Side-chain changes in a nanobody against ATP synthase subunit delta

The target is ATP synthase subunit delta from Flavobacteriales: MRSRAAIRYSKAIFQIAEESNSLSNIKGDMDSIISAHESSEDFKKLINNTLINYSDKKEILSIVISKMNEKTNNLIDLLIANKRLSILYDIAHGFNDIYNQENNIARATVVTATPISDKIKNQVLKKIQTLSNKSVEIENIIDETIIGGFILRYENREYNASFSQRLNKLKTKLIQ

The starting binder is a nanobody of 112 residues: EVQLVESGGGLVQAGGSLRLSCVASGITNPLHVLAWYRQPPGNERDWVATIASSSTDYADSVKGRFTVSRDNAKNTLYLQMNSLEPEDTATYYCWDFNRNIWGQGTLVTVSS

In silico complex, binder last:
Amino acid sequence: MRSRAAIRYSKAIFQIAEESNSLSNIKGDMDSIISAHESSEDFKKLINNTLINYSDKKEILSIVISKMNEKTNNLIDLLIANKRLSILYDIAHGFNDIYNQENNIARATVVTATPISDKIKNQVLKKIQTLSNKSVEIENIIDETIIGGFILRYENREYNASFSQRLNKLKTKLIQ
Amino acid sequence: EVQLVESGGGLVQAGGSLRLSCVASGITNPLHVLAWYRQPPGNERDWVATIASSSTDYADSVKGRFTVSRDNAKNTLYLQMNSLEPEDTATYYCWDFNRNIWGQGTLVTVSS
């Protein structure tokens, strides 16, 4: 499968792409790298050839990737400098694996006092749709201390619709 | 604007140790990927080490002797250099991958 180094770079570049709102641009660059690598034996040989200097490798890659994003450019510069350009194909695939995983399945943890009902499932799915366009897999955790309702945990966010929370809010109003 | 400032360089005997620091200022977004490069006298700038999130990577010439680490609370990148050799003599630079910016460098001289 992919080397440990390729996985590390894929994760780092994906995080940077997320934070800079450039996921689609950088995904486009990764798709171009994959396409070139799969369609051209000469491109494969270029990537793996240690006798070709930095500037020539960079020039050819710039031709392959139309409107190369700055982050992709920095990745290529780093991989040439550390003599790991040969893993560029694996990095691009690793990036797309993460991208596809983020767009196909997201996990949501739903804490309920009893096994989750269809009504609560529908409420959770509708709530997640306001937060994300991902397909969602629900993991139900039973915690009888919440008494009723649910607590939704999704992507480091928590939405508390439990009976315990509603009681606490009522108590606060009555004390004021 | 983001600025990188290296420090900790100096003169050290072969076999000795130094710890370099790179302090980032003007940070508005996390520093995910940072690297150390070095430029030996009269030569081109060579890659030394990268830290990408929680993962580290090293040039073969320094593997086992150098350790890169970071302190996110202080926005500081470190390079611990052990078992120094005269070939390690260079100006050491830190580099921010995301912004493509360099520090001013810190000189390390290893005497035999």

The site is helical. One stretch of the target runs from the basic Arg4 and Arg8, past Tyr9, Ala12, Ile13 and Ile16, to the acidic Glu19; another contributes Lys71, Asn74, Leu75, Leu78 and Arg84. Numbering is sequential along each chain and follows no antibody scheme. Every structure and every effect on binding is a computational estimate, not a measurement. Each mutant is compared with the parent, the best design up to that point.

The first mutant carries Ser53Leu in CDR2, where the serine makes no lasting contact with the target. With leucine in place, the binder is predicted to outperform the parent by a wide margin, and the change is kept. Leu53 rests against target Lys11 and Ala12, probably burying nonpolar surface that the short serine leaves exposed.

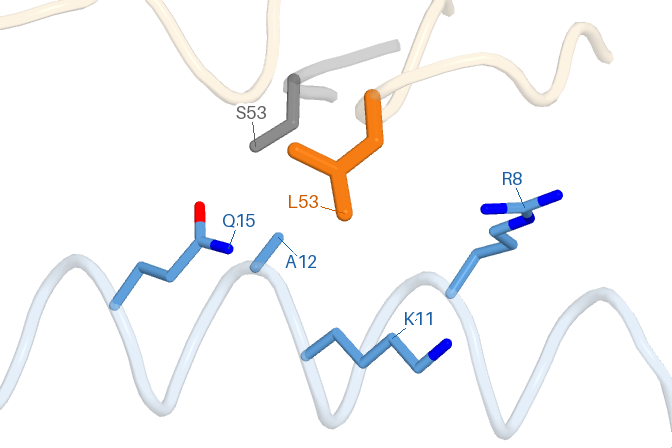
Ser53Leu near target Arg8, Lys11, Ala12 and Gln15, with the old side chain gray, the new one orange and target residues blue. In every panel, a dashed line is a polar contact in that particular model; a bond that most other predictions lack is treated as absent in the text.

Asp57Tyr replaces a CDR2 aspartate that forms a salt bridge with target Arg84. Modelled binding drops sharply, and the parent stands. The mutant cannot be placed reliably on the target, but loss of the charge pair is a likely cause.

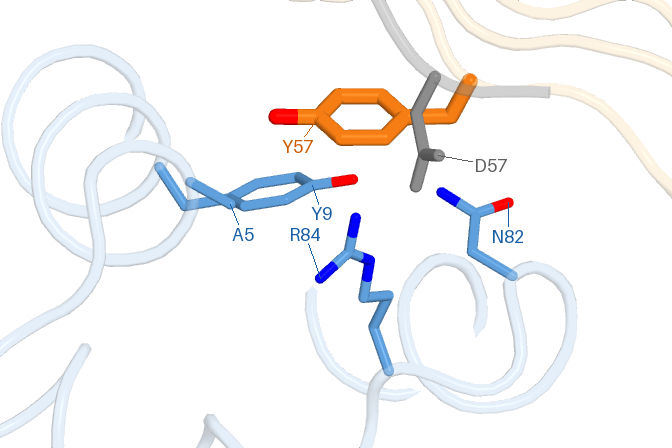
Asp57Tyr beside target Ala5, Tyr9, Asn82 and Arg84.

Pro30Glu alters a CDR1 proline that only grazes target Glu19. In the model, the binder appears no better or worse at binding, and the proline stays. Glu30 lies against Glu19, so any added contact may be offset by repulsion between the two acids.

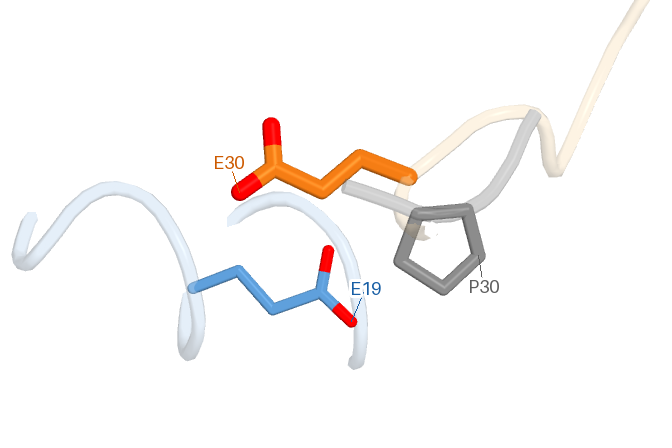
Pro30Glu beside target Glu19.

Asn29Ile and Phe97Trp come together. Asn29 in CDR1 touches target Glu19, while Phe97 in CDR3 sits among target Ile13, Ile16, Asn74 and Leu75, its backbone hydrogen-bonded to Asn74. The pair is predicted to reduce affinity greatly and is discarded. No dependable arrangement of the complex emerges, and this mutant alone cannot apportion the loss.

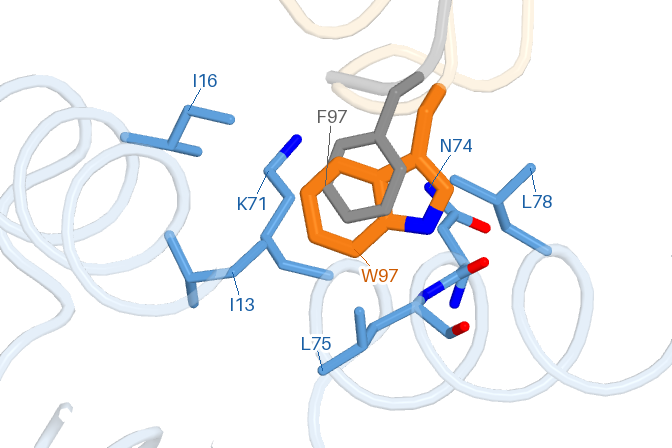
Phe97Trp, laid onto the parent's pose, among target Ile13, Ile16, Asn74 and Leu75.

Thr50Ala and Ala52Trp both fall in CDR2, where Thr50 brushes target Tyr9, Leu78 and Asn82, and Ala52 lies against Tyr9. With both in place, the binder is expected to fall far short of the parent, and neither is kept. Its position on the target is uncertain. Tryptophan may be too large for the alanine's space, although the loss of threonine could also matter.

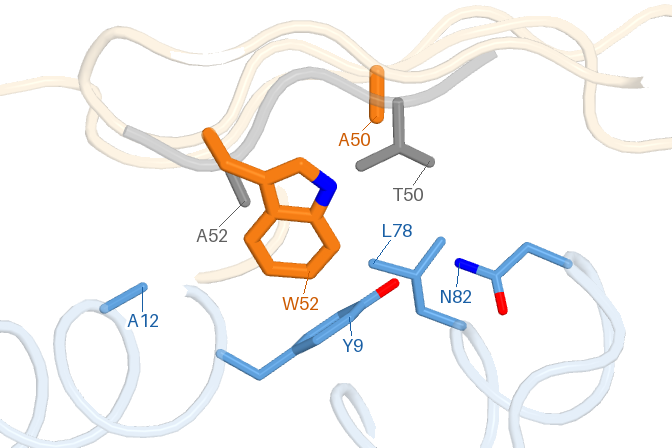
Thr50Ala and Ala52Trp near target Tyr9, Ala12, Leu78 and Asn82.

Phe97Tyr adds a hydroxyl to the ring lodged against target Ile13, Ile16, Asn74 and Leu75. Computed binding falls, so phenylalanine remains. Tyrosine keeps these contacts and adds a hydrogen bond to the backbone of target Lys71, which perhaps fails to repay the cost of fitting a larger, more polar group among nonpolar neighbours.

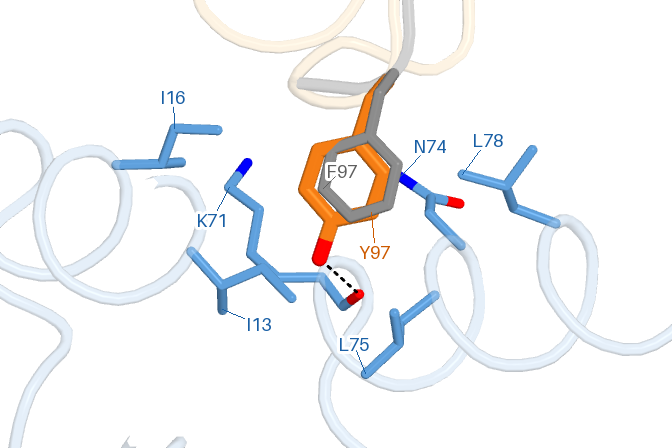
Phe97Tyr among target Ile13, Ile16, Lys71, Asn74 and Leu75.

Asp57Leu exchanges the partner of target Arg84 for a nonpolar residue of similar shape. The change is predicted to weaken affinity severely and is dropped. As with tyrosine, the model finds no convincing placement, suggesting that the negative charge is what this position needs.

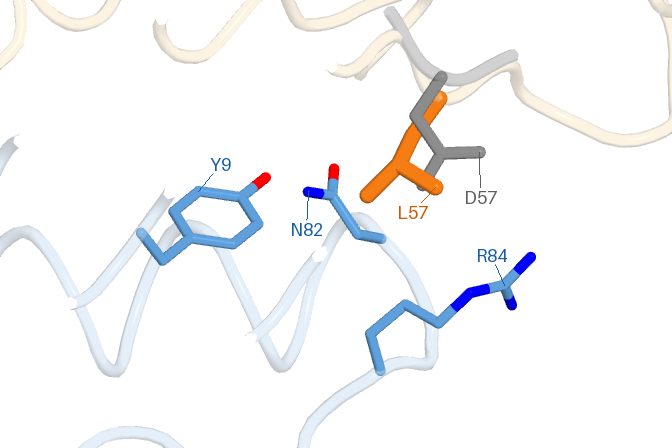
Asp57Leu beside target Tyr9, Asn82 and Arg84.

Asn29Phe substitutes an aromatic ring for the amide that touches target Glu19. In the model, this leaves the binder much worse at binding, and the parent is retained. There is no trustworthy structure to inspect, but both mutants with a hydrophobic residue here fare badly, consistent with a preference for a polar group beside the target's acid.

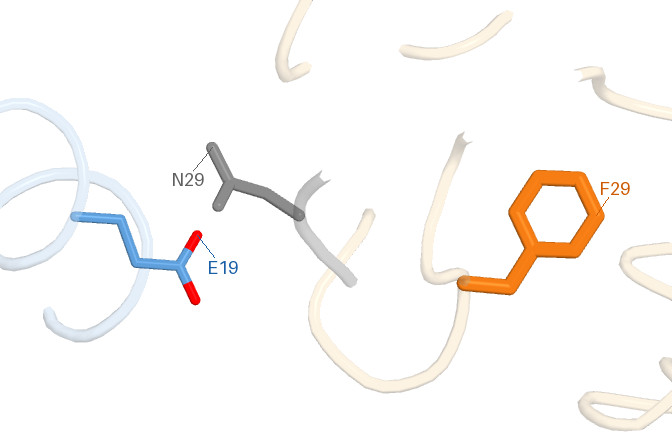
Asn29Phe, laid onto the parent's pose, beside target Glu19.

Ser54Leu removes a CDR2 hydroxyl that hydrogen-bonds to target Arg8. With this change, the binder underperforms the parent in predicted binding and is set aside. Leucine finds no stable contact, so a polar interaction seems to be given up for nothing in return.

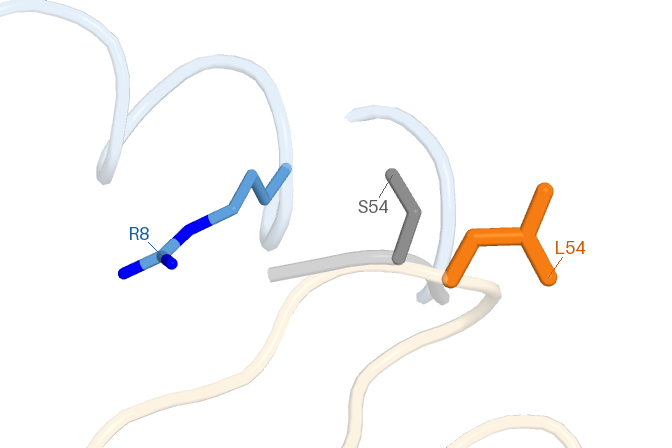
Ser54Leu beside target Arg8.

Ser55Arg changes the next serine, which lies against target Arg8. Binding drops steeply, according to the model, and the serine stays. The mutant's placement is unresolved, but a long cationic side chain would plausibly be crowded and repelled near target Arg4, Arg8 and Arg84.

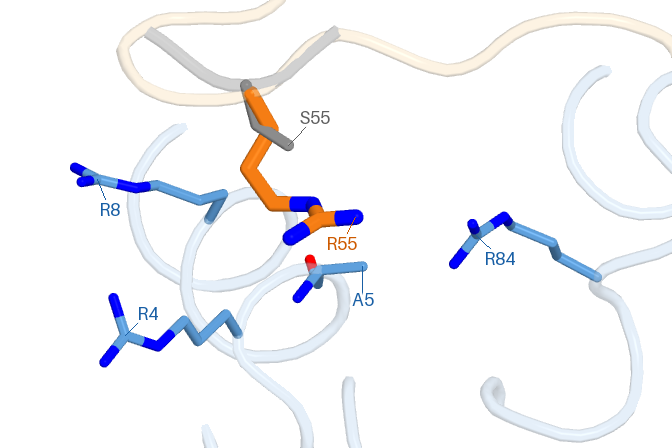
Ser55Arg, laid onto the parent's pose, near target Arg4, Ala5, Arg8 and Arg84.

Leu53Val shortens the residue covering target Lys11 and Ala12, and is paired with Phe97Tyr at the ring beside target Ile13, Ile16 and Leu75. The modelled binder appears far worse at binding, and neither change is kept. No reliable complex is obtained. Since Phe97Tyr alone costs less, valine probably adds to the loss, perhaps because it lacks leucine's reach.

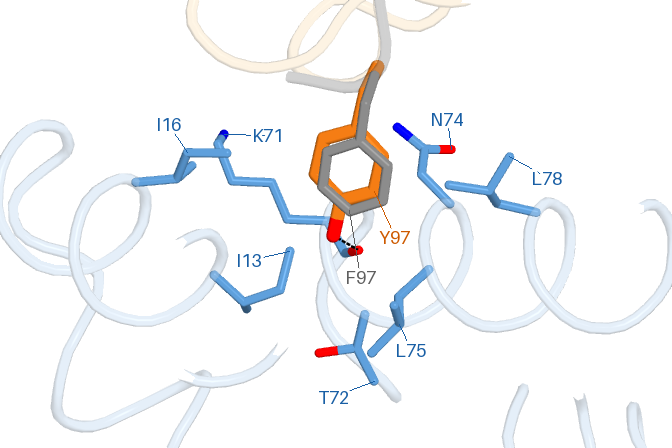
Phe97Tyr in the double mutant, among target Ile13, Ile16, Asn74 and Leu75.

Phe97Trp now comes alone, enlarging the ring that touches target Ile13, Ile16, Asn74 and Leu75. It is predicted to reduce affinity and is not adopted. Tryptophan retains those contacts, reaches target Tyr9 and Ala12, and hydrogen-bonds to the Lys71 backbone. However, binder Ser54 loses its bond to target Arg8, and binder Asp57 its close packing with target Arg84, suggesting that the bulk shifts the nanobody. The larger loss in the earlier double mutant also implicates Asn29Ile.

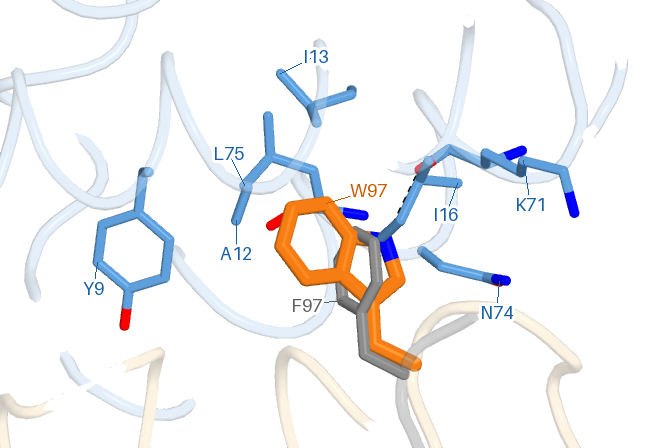
Phe97Trp among target Tyr9, Ala12, Ile13, Ile16, Lys71, Asn74 and Leu75.

His32Phe replaces a CDR1 histidine that hydrogen-bonds to target Gln15 and Glu19 and leans on Gln15 and Ile16. With phenylalanine in place, the binder is predicted to trail the parent badly, so histidine stays. The new ring preserves the packing but neither hydrogen bond. Those bonds appear to matter, and a new one from binder Asn98 to target Glu19 does not compensate.

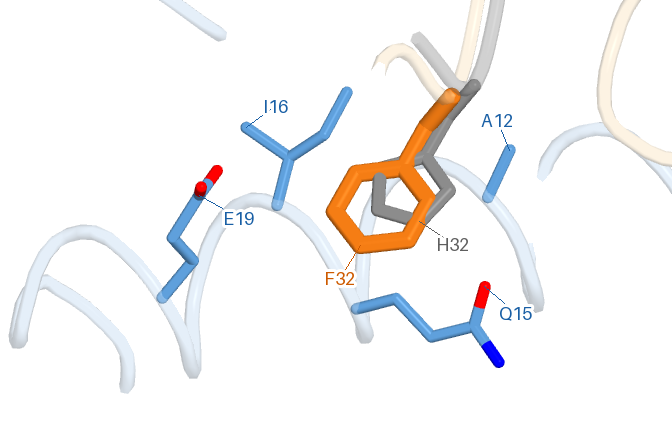
His32Phe near target Ala12, Gln15, Ile16 and Glu19.

Val33Ile adds one carbon to a CDR1 residue in faint contact with target Ala12 and Leu78. Modelled binding rises, and this mutant becomes the parent. Isoleucine fits against target Tyr9, Ala12 and Ile13, apparently filling a small hydrophobic gap.

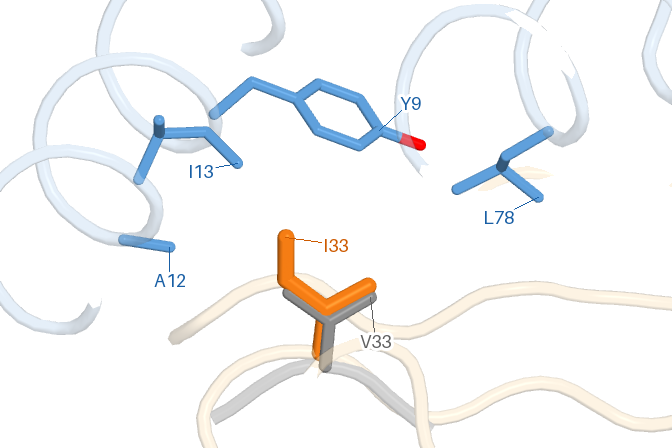
Val33Ile among target Tyr9, Ala12, Ile13 and Leu78.

Ser54Asp and Phe97Leu together alter the serine bonded to target Arg8 and the ring against target Ile13, Ile16, Asn74 and Leu75. In the model, the pair leaves the binder better at binding, and both are carried forward. Asp54 forms salt bridges with target Arg4 and Arg8. Leu97 keeps the backbone bond to Asn74 and contact with Asn74 and Leu75, but no longer reaches the isoleucines. The charge pairs are a plausible source of the gain, though neither change is tested alone.

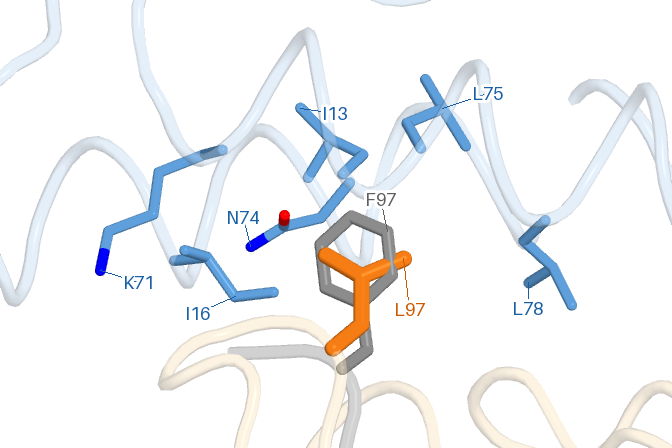
Phe97Leu among target Ile13, Ile16, Asn74 and Leu75.

Thr50Trp enlarges the residue that skims target Tyr9, Leu78 and Asn82. Compared with the parent, it is predicted to lower affinity greatly and is rejected. Tryptophan contacts target Arg8, Tyr9, Ala12 and Leu78 and hydrogen-bonds to Tyr9, while binder Ile33 and Tyr37 gain contact with target Ile16 and Ala81, respectively. Yet binder His32 loses its hold on target Ala12 and Gln15, including the hydrogen bond to Gln15. The large ring may wedge the nanobody into a less favorable position.

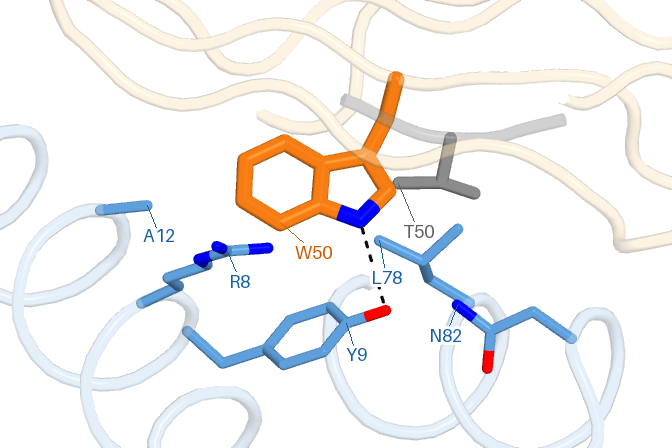
Thr50Trp among target Arg8, Tyr9, Ala12, Leu78 and Asn82.

The best design, predicted to bind far better than the start, combines Val33Ile, Ser53Leu, Ser54Asp and Phe97Leu: EVQLVESGGGLVQAGGSLRLSCVASGITNPLHILAWYRQPPGNERDWVATIALDSTDYADSVKGRFTVSRDNAKNTLYLQMNSLEPEDTATYYCWDLNRNIWGQGTLVTVSS

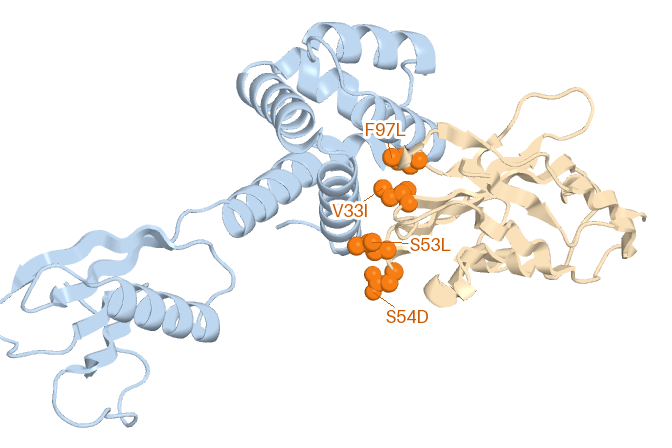
The final complex, with the target pale blue, the binder pale orange and side chains that differ from the start as orange spheres.

Against this target, the predictions favor medium-sized aliphatic side chains around target Ala12, supplied by binder Ile33 and Leu53. They favor acids facing the target's arginines: Asp57 for Arg84 and, on the evidence of a paired change, Asp54 for Arg4 and Arg8. Near target Gln15 and Glu19 they favor the binder's polar His32 and Asn29. Binder position 97 accommodates phenylalanine, or leucine in company with Asp54, while Trp47, Trp95, Asn98 and Asn100 provide further contacts whose alternatives are untested. The predictions disfavor hydrophobic replacements for these polar partners, arginine at binder position 55, and larger rings at 50, 97 and possibly 52. Extra contact appears to help when it fills a gap without disturbing the interactions already in place.